A tryptophan on one of the target's helices marked this binding site, with a histidine, a glutamate and a leucine-bearing loop nearby. The target was cytokinin riboside 5'-monophosphate phosphoribohydrolase from unclassified Alphaproteobacteria, and its partner was a helical minibinder of 73 residues.

Target sequence: MTAYRTAVQARAHNGQEAPFSVCVFCGSRTGVRPLYSTLATALGHRLAAARIRLVYGGGSIGLMGVLARAALERGGTVTGVIPRFLEKMEVAQTGLSELVRVTSMHERKAHMASLANAFVALPGGTGTLDELIETTTWAQLGLHDKPIFLLGPADYWRPLRALIDHMVAEGFAARDTASLMRHPDGLDALMPALEALRGTSATASGTTRLS

Starting binder sequence: SAAEELRRRQREFLEELERDKREYPVRDPKDQGYVERIRALAMSGGPSTVALVVLMMDKLFARIAAERAREQQ

A model of the two together, with the target as the first chain:
């Protein structure tokens, strides 16, 4: 902890501003529909072309690897965040711009969130859902105000949307909970939203946000 | 246990926060309010929230330290 805090203070003293970054939650599998890999590839290409830093879990398997390699092959900047105990299981991706090693899933989620200006979830398993839901909970608690996007076919995300709506109907979630997760109609809707967010951040460059 | 580990991390957070405040006094009222809010969230949150709040605290005090260094030019 002390060494980490010293390094953070040194970087802030240097005055370097972090690049506009998007954290993508995605899984260690590719799923049954070819469109999941096609979507991850297209996202990686589009983030690189837009010069947006990709922040992700650091693994080379499943959609994680598809996404990261796609961004790298187009000259994108890619930062991975991986717990030491998952380096073998997820086969840590080589050739990344940066690989941050952490000691737990808790630190992985926190570090990814701290680096990002926006979040995008691709279809994935329970680990992807864990990351998506915790990030959403953090927004509800006011720990960040960064947008959260679901990317992928509506029929994939419909069960999640229905569950959130059910929680609201049963009085366990606030009525605006579902609105925290935005579902743009594909990459052609997502990318302009990310560019608009980047433009707003540049316009307010004299104002520091800490979340 | 997980509960004991969480309490330990929360204690560590509080100790480090007080150390940072002694070294870099928080003078801006907006920053003072921010510190109190993240303290409350750390004490009510789970392990991932505490980890996030530590990073948020580091970012705040890194900014304050940088501002102080520029003022001393």
């Amino acid at each position: 902890m002390t060494a980490y805090r010293t390094a953070v203070q040194a970087r802030a003293h240097n005055g370097q501003e972090a690049p506009f970054s998007v954290c993508v939650f995605c899984g260690s599998r590719t799923g049954v529909r070819p469109l999941y890999s096609t979507l991850a590839t297209a996202l990686g290409h589009r983030l690189a072309a837009a010069r947006i830093r990709l922040v992700y879990g650091g693994g080379s398997i499943g959609l994680m690897g598809v996404l990261a390699r796609a961004a790298l092959e187009r000259g994108g900047t890619v930062t991975g965040v991986i717990p030491r105990f998952l380096e073998k299981m997820e086969v840590a991706q080589t050739g990344l711009s940066e690989l941050v090693r952490v000691t737990s899933m808790h630190e992985r989620k926190a570090h990814m969130a701290s680096l990002a200006n926006a979040f995008v979830a691709l279809p994935g398993g329970t680990g992807t859902l864990d990351e998506l839901i915790e990030t959403t909970t953090w927004a509800q608690l006011g720990l960040h105000d960064k947008p959260i996007f679901l990317l992928g076919p509506a029929d994939y995300w419909r069960p999640l949307r229905a569950l959130i709506d059910h929680m609201v109907a049963e009085g366990f979630a606030a009525r605006d909970t579902a609105s925290l997760m935005r579902h743009p109609d594909g990459l052609d809707a997502l990318m302009p939203a990310l560019e608009a967010l980047r433009g707003t951040s540049a316009t307010a460059s004299g104002t520091t946000r800490l979340s | 246990s997980a509960a004991e580990e969480l309490r330990r991390r929360q204690r560590e957070f509080l100790e480090e926060l007080e150390r940072d405040k002694r070294e870099y006094p928080v003078r801006d009222p907006k920053d003072q309010g921010y510190v109190e809010r993240i303290r409350a969230l750390a004490m009510s949150g789970g392990p991932s929230t505490v980890a996030l709040v530590v990073l948020m605290m580091d970012k705040l005090f890194a900014r304050i330290a940088a501002e102080r260094a520029r003022e001393q030019q």

All structures and effects on binding were computed, not measured. In the starting model, the binder's third helix lay against the target's His106, Ala110, Trp138 and Leu143. Its second helix reached the target's loop at Gly142 and Leu143, and its first formed salt bridges with the target's Arg5. Each design put one mutation into the template, meaning the best binder up to that point.

## Design 1: position 48

Asparagine in place of Ser48 had a strongly unfavorable predicted effect on binding. On the third helix, the serine had hydrogen-bonded to the target's His106 and Glu134 while resting against His106 and Trp138. The mutant could not be placed reliably on the target. Asparagine also forms hydrogen bonds, but its larger amide probably did not fit where the hydroxyl had. The starting binder remained the template.

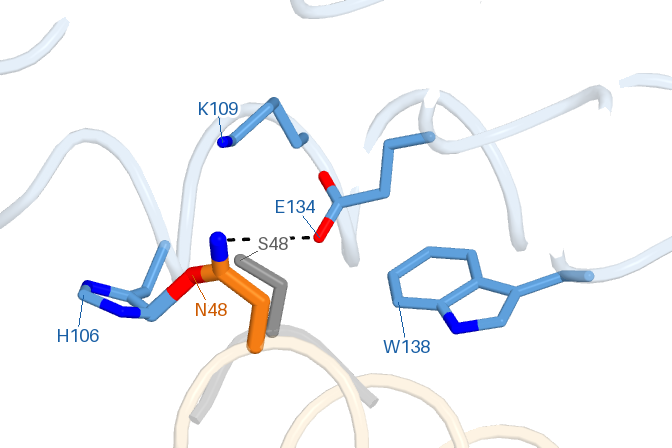
Asparagine (orange) in place of Ser48 (gray), with the target's His106, Lys109, Glu134 and Trp138 in blue. Dashes in these pictures mark polar contacts in a single prediction; the discussion ignores those that don't recur across predictions.

## Design 2: position 47

Bearing threonine in place of Pro47, the binder was predicted to bind far less strongly. The proline had sat against the target's His106 at the start of the third helix, and no convincing complex emerged without it. Proline suits the first turn of a helix, so its ring may have supplied both local rigidity and a surface for the histidine. The mutation was dropped.

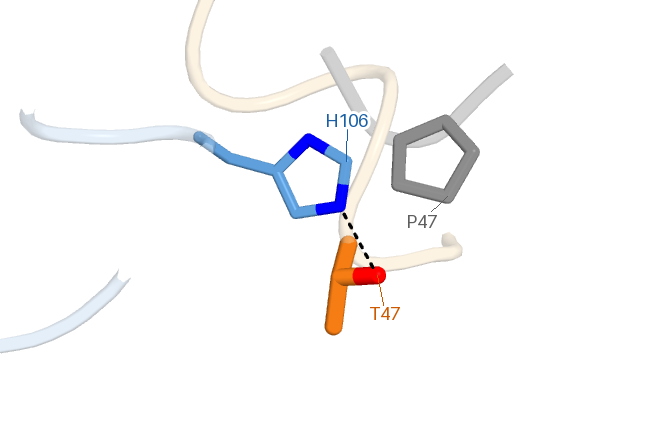
Threonine in place of Pro47, shown with the target's His106.

## Design 3: position 48

Alanine in place of Ser48 was evaluated, and the computed verdict was strongly unfavorable. Alanine lacked the hydroxyl that had bonded to the target's His106 and Glu134, and the binder's placement became uncertain. Since a smaller side chain and a larger polar one both fared badly, the position seemed to need small size and hydrogen bonding together. Serine stayed.

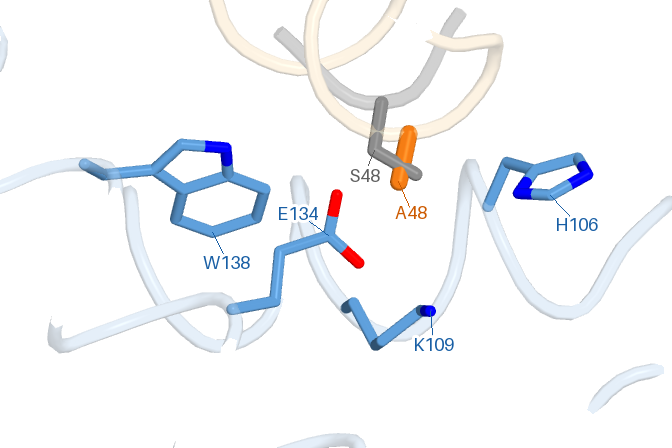
Alanine in place of Ser48, with the target's His106, Lys109, Glu134 and Trp138.

## Design 4: position 52

With phenylalanine in place of Leu52, the binder was expected to bind far more avidly. From the third helix, leucine had touched the target's Ala110, Trp138 and Leu143. Phenylalanine kept those partners and also reached Ala113, Ser114 and His144, suggesting that the broad ring filled a largely nonpolar pocket more completely.

The surroundings adjusted too. The binder's Tyr34 and Val53 settled against the target's Leu143, and Tyr34 hydrogen-bonded to its backbone. The binder's Met56 left that leucine, and its Glu16 lost a salt bridge to the target's Arg5. This design became the template.

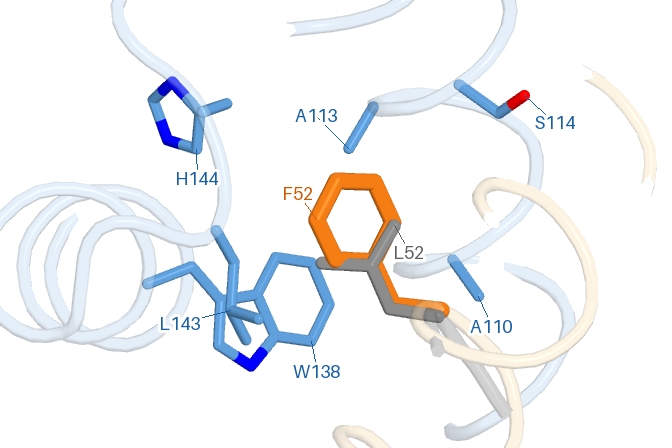
Phenylalanine in place of Leu52, with the target's Ala110, Ala113, Ser114, Trp138, Leu143 and His144.

## Design 5: position 52

With alanine in place of Phe52, predicted affinity fell steeply. A methyl group could hardly span the space the ring had occupied between the target's Ala110, Trp138 and Leu143, and no dependable bound arrangement was found. An unfilled pocket was the likely cause, and the template kept phenylalanine.

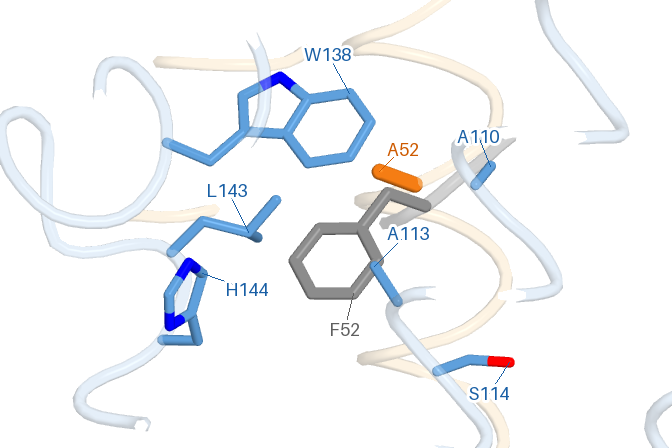
Alanine in place of Phe52, with target residues including Ala110, Trp138 and Leu143.

## Design 6: position 55

Serine in place of Leu55 was highly unfavorable for modelled binding. One helical turn beyond the binder's Phe52, this leucine had covered the target's Ala110, His111 and Ser114. The serine version had no well-defined position on the target, perhaps because a short polar side chain could not continue the nonpolar face of the helix. Leucine was retained.

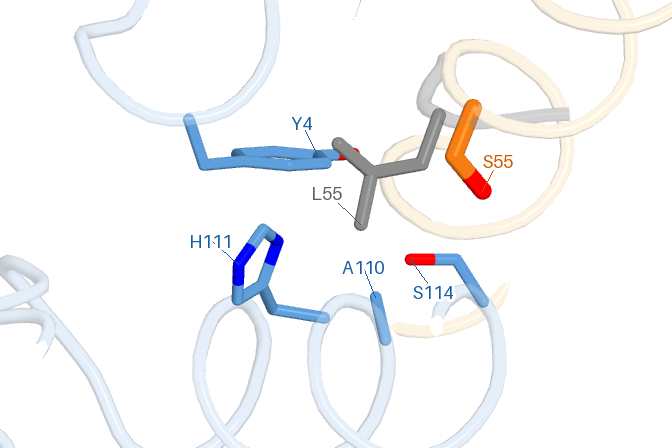
Serine in place of Leu55, with the target's Tyr4, Ala110, His111 and Ser114.

## Design 7: position 60

Carrying phenylalanine in place of Leu60, the binder was predicted to bind less strongly. Neither residue at this third-helix position made lasting contact with the target, but the binder shifted. Its Lys59 came against the target's Tyr4, while its Tyr34 lost both hydrogen bond and packing with the target's Leu143, and its Arg37 stopped leaning on the target's Gly142. The added bulk may have disturbed the second helix's fit against that loop. The template was unchanged.

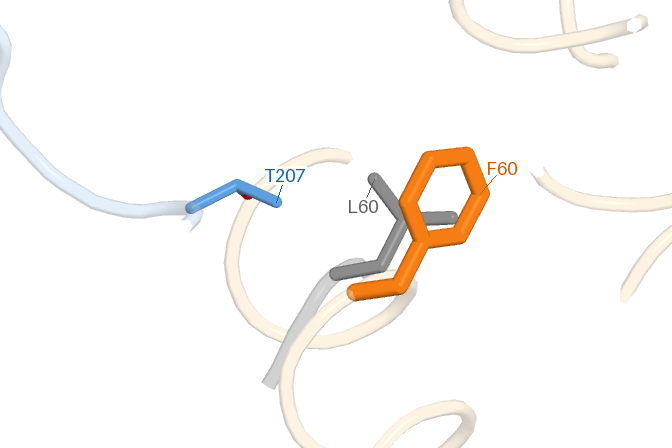
Phenylalanine in place of Leu60, shown with the target's Thr207.

## Design 8: position 20

Glutamine in place of Asp20 was assessed, and the prediction was neutral. In the template, this first-helix aspartate lay against the target's Tyr4. Glutamine found no regular partner and the binder moved, so that contact apparently contributed little. The mutation was not carried forward.

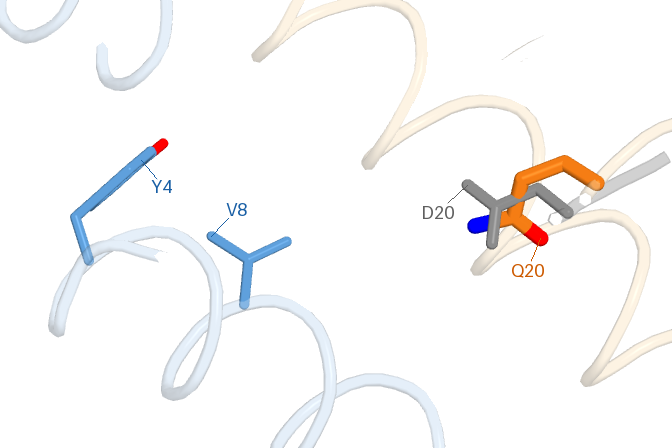
Glutamine in place of Asp20, with the target's Tyr4 and Val8.

## Design 9: position 23

With arginine in place of Glu23, the binder was expected to bind much as before. Neither side chain engaged the target consistently from this spot on the first helix, which may explain why even a charge reversal mattered so little. The template kept glutamate.

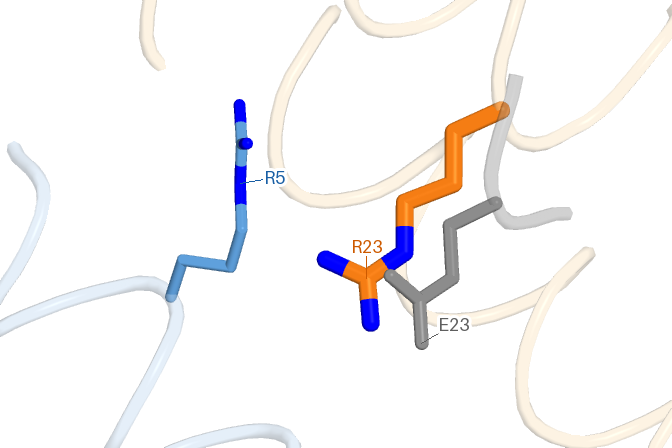
Arginine in place of Glu23, shown with the target's Arg5.

## Design 10: position 31

With proline in place of Asp31, computed affinity dropped sharply. The aspartate, on the second helix, had no persistent contact with the target, and the mutant gave no trustworthy complex, so contacts did not explain the loss. An effect on the binder's own fold was one possibility. The mutation was set aside.

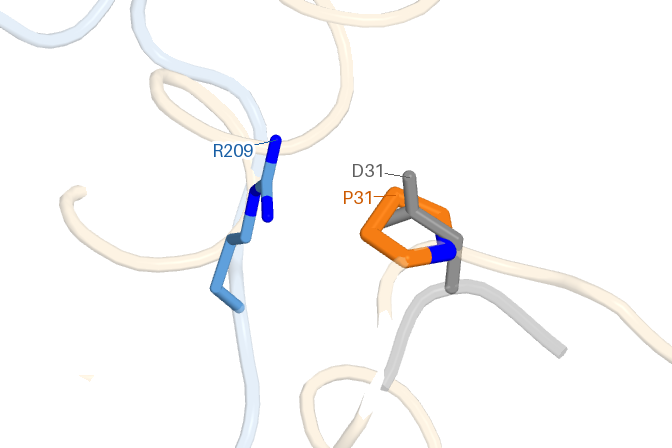
Proline in place of Asp31, overlaid on the template's bound position, with the target's Arg209.

## Design 11: position 20

Serine in place of Asp20 was about neutral for predicted binding. Packing against the target's Tyr4 gave way to a hydrogen bond with its Arg5. The binder shifted, and its Glu16 regained the salt bridge to that arginine. As with glutamine, rearranging this region made little difference, possibly because water competes for such polar groups. Aspartate stayed.

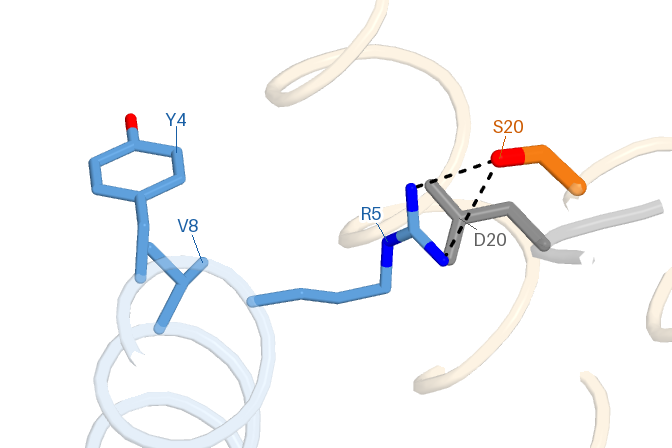
Serine in place of Asp20, with the target's Tyr4, Arg5 and Val8.

## Design 12: position 31

Bearing tryptophan in place of Asp31, the binder was predicted to bind much more weakly. Again its placement was unresolved, with no direct contact of the aspartate to account for that. Similar results from residues as different as proline and tryptophan suggested that the aspartate itself mattered, perhaps by stabilizing the beginning of the second helix. It was retained.

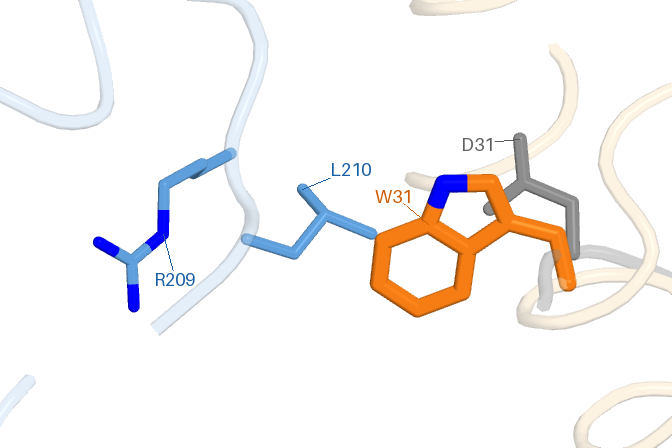
Tryptophan in place of Asp31, with the target's Arg209 and Leu210.

## Design 13: position 52

Valine in place of Phe52 was evaluated, and the computed call was strongly unfavorable. No credible complex was obtained. Though nonpolar, valine is short and branches near the backbone, so it probably could not bridge the target's Ala110, Trp138 and Leu143 as leucine and phenylalanine had. The template stood.

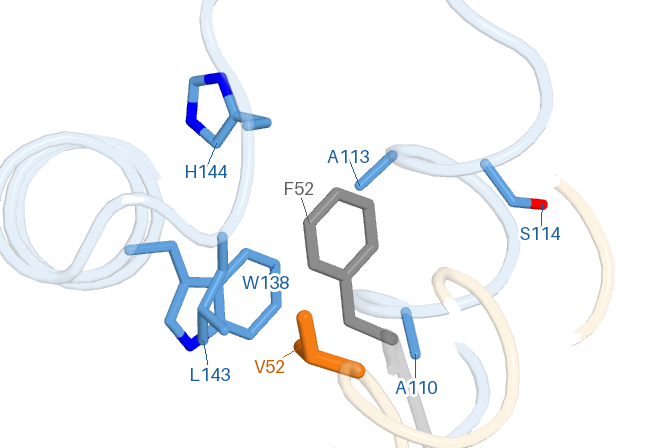
Valine in place of Phe52, with target residues including Ala110, Trp138, Leu143 and His144.

## Design 14: position 59

With histidine in place of Lys59, the binder was expected to bind less avidly. The third-helix lysine had hydrogen-bonded to the backbone of the target's Ser114, close to the like charge of the target's Lys146. Histidine kept that bond and added packing and a hydrogen bond with the target's Tyr4, while the binder's Glu16 paired again with the target's Arg5. These apparent gains left the decline unexplained, and lysine was kept.

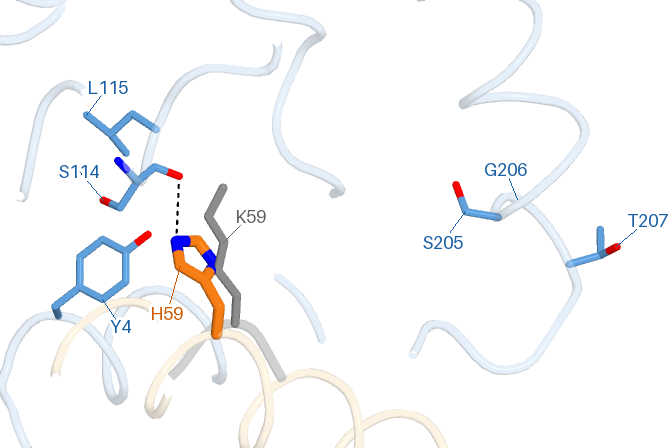
Histidine in place of Lys59, with target residues including Tyr4, Ser114 and Leu115.

## Design 15: position 57

With arginine in place of Met57, predicted affinity went up. Neither residue at this third-helix position held a stable contact with the target, so the interface offered no direct explanation. Arginine is well suited to helices and to water, and it may have helped the binder's own structure. This design became the template, carrying both Phe52 and Arg57.

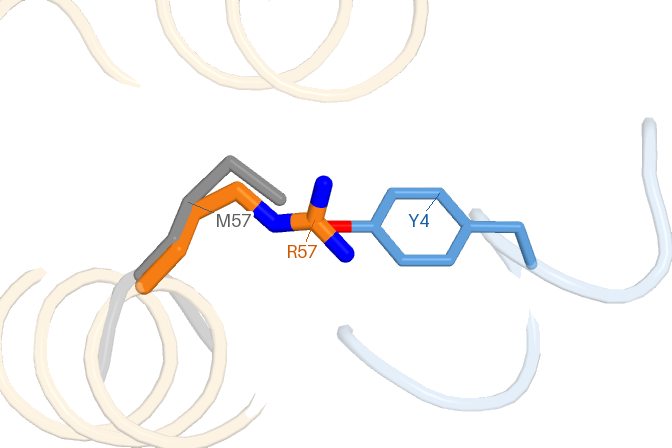
Arginine in place of Met57, shown with the target's Tyr4.

## Design 16: position 52

Valine in place of Phe52, now alongside Arg57, had a severely unfavorable predicted effect. The ring had still occupied the pocket lined by the target's Ala110, Trp138 and Leu143, and valine again left the binder without a reliable placement. Arg57 evidently could not compensate for the shorter side chain, and phenylalanine stayed.

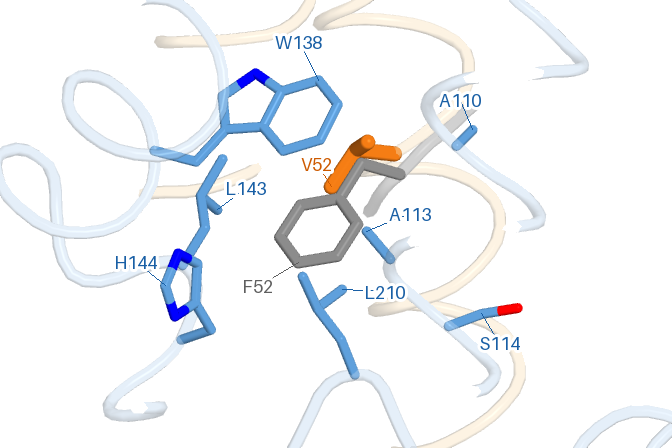
Valine in place of Phe52, with target residues including Ala110, Trp138, Leu143 and Leu210.

## Design 17: position 41

Bearing alanine in place of Leu41, the binder was predicted to bind more strongly. The second-helix leucine had touched the target's Leu141 and Leu143, whereas alanine touched only Leu143. The binder's Arg37 gained a hydrogen bond to the backbone of the target's Gly142, and its Tyr34 met the target's Leu210, although Phe52 lost touch with the target's Ser114. The smaller side chain may have let the helix sit more comfortably against the loop. This design became the template.

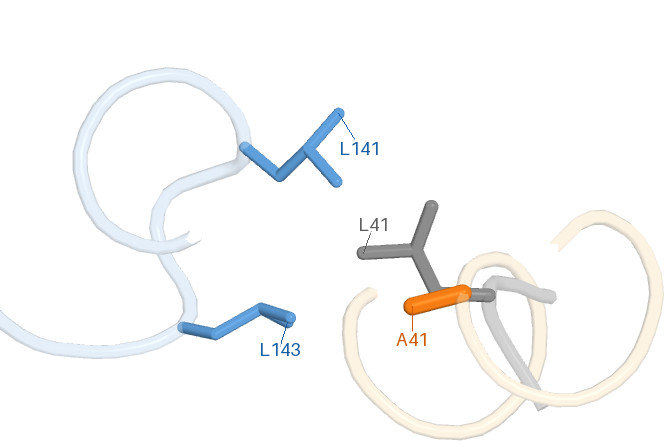
Alanine in place of Leu41, with the target's Leu141 and Leu143.

## Design 18: position 63

Lysine in place of Arg63 was assessed, and the computed effect was neutral. The third-helix arginine had only grazed the target's Thr208, and lysine had no consistent partner. The binder's Tyr34 also parted from the target's Leu210, suggesting that neither contact with the target's tail counted for much. The mutation was not adopted.

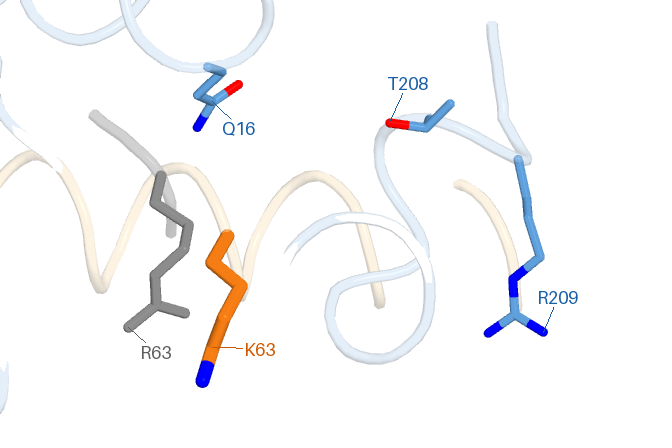
Lysine in place of Arg63, with the target's Gln16, Thr208 and Arg209.

## The best design and what the predictions favored

Design 17 ranked highest, with alanine in place of Leu41, phenylalanine in place of Leu52 and arginine in place of Met57. Its predicted binding was far better than that of the starting binder, and its interface was modelled with confidence.

Final binder sequence: SAAEELRRRQREFLEELERDKREYPVRDPKDQGYVERIRAAAMSGGPSTVAFVVLMRDKLFARIAAERAREQQ

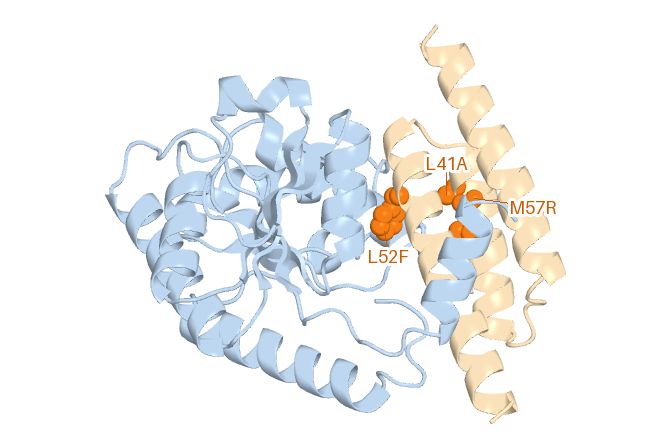
The whole final complex, with the target in pale blue, the binder in pale orange and the side chains that differ from the start as orange spheres.

The predictions favored an interface carried by the binder's third helix. At position 52, a large aromatic side chain best suited the pocket around the target's Ala110, Trp138 and Leu143: phenylalanine far outranked leucine, valine and alanine. Position 48 called for serine's small hydroxyl, bonded to the target's His106 and Glu134. Proline was preferred at 47, against that histidine, and nonpolar leucine at 55, across the target's Ala110, His111 and Ser114. Lysine outranked histidine at 59.

On the second helix, the favored arrangement had a small alanine at 41, with Tyr34 and Arg37 bonding to the backbone of the target's Leu143 and Gly142, although neither of those binder residues was varied. Away from direct contact, the predictions preferred aspartate at 31, arginine at 57 and leucine at 60. Positions 20, 23 and 63 tolerated the polar replacements tried, without benefit.

The changes to avoid, by these predictions, were shrinking the nonpolar side chains at 52 or 55, replacing Pro47, Ser48 or Asp31, and adding aromatic bulk at 60.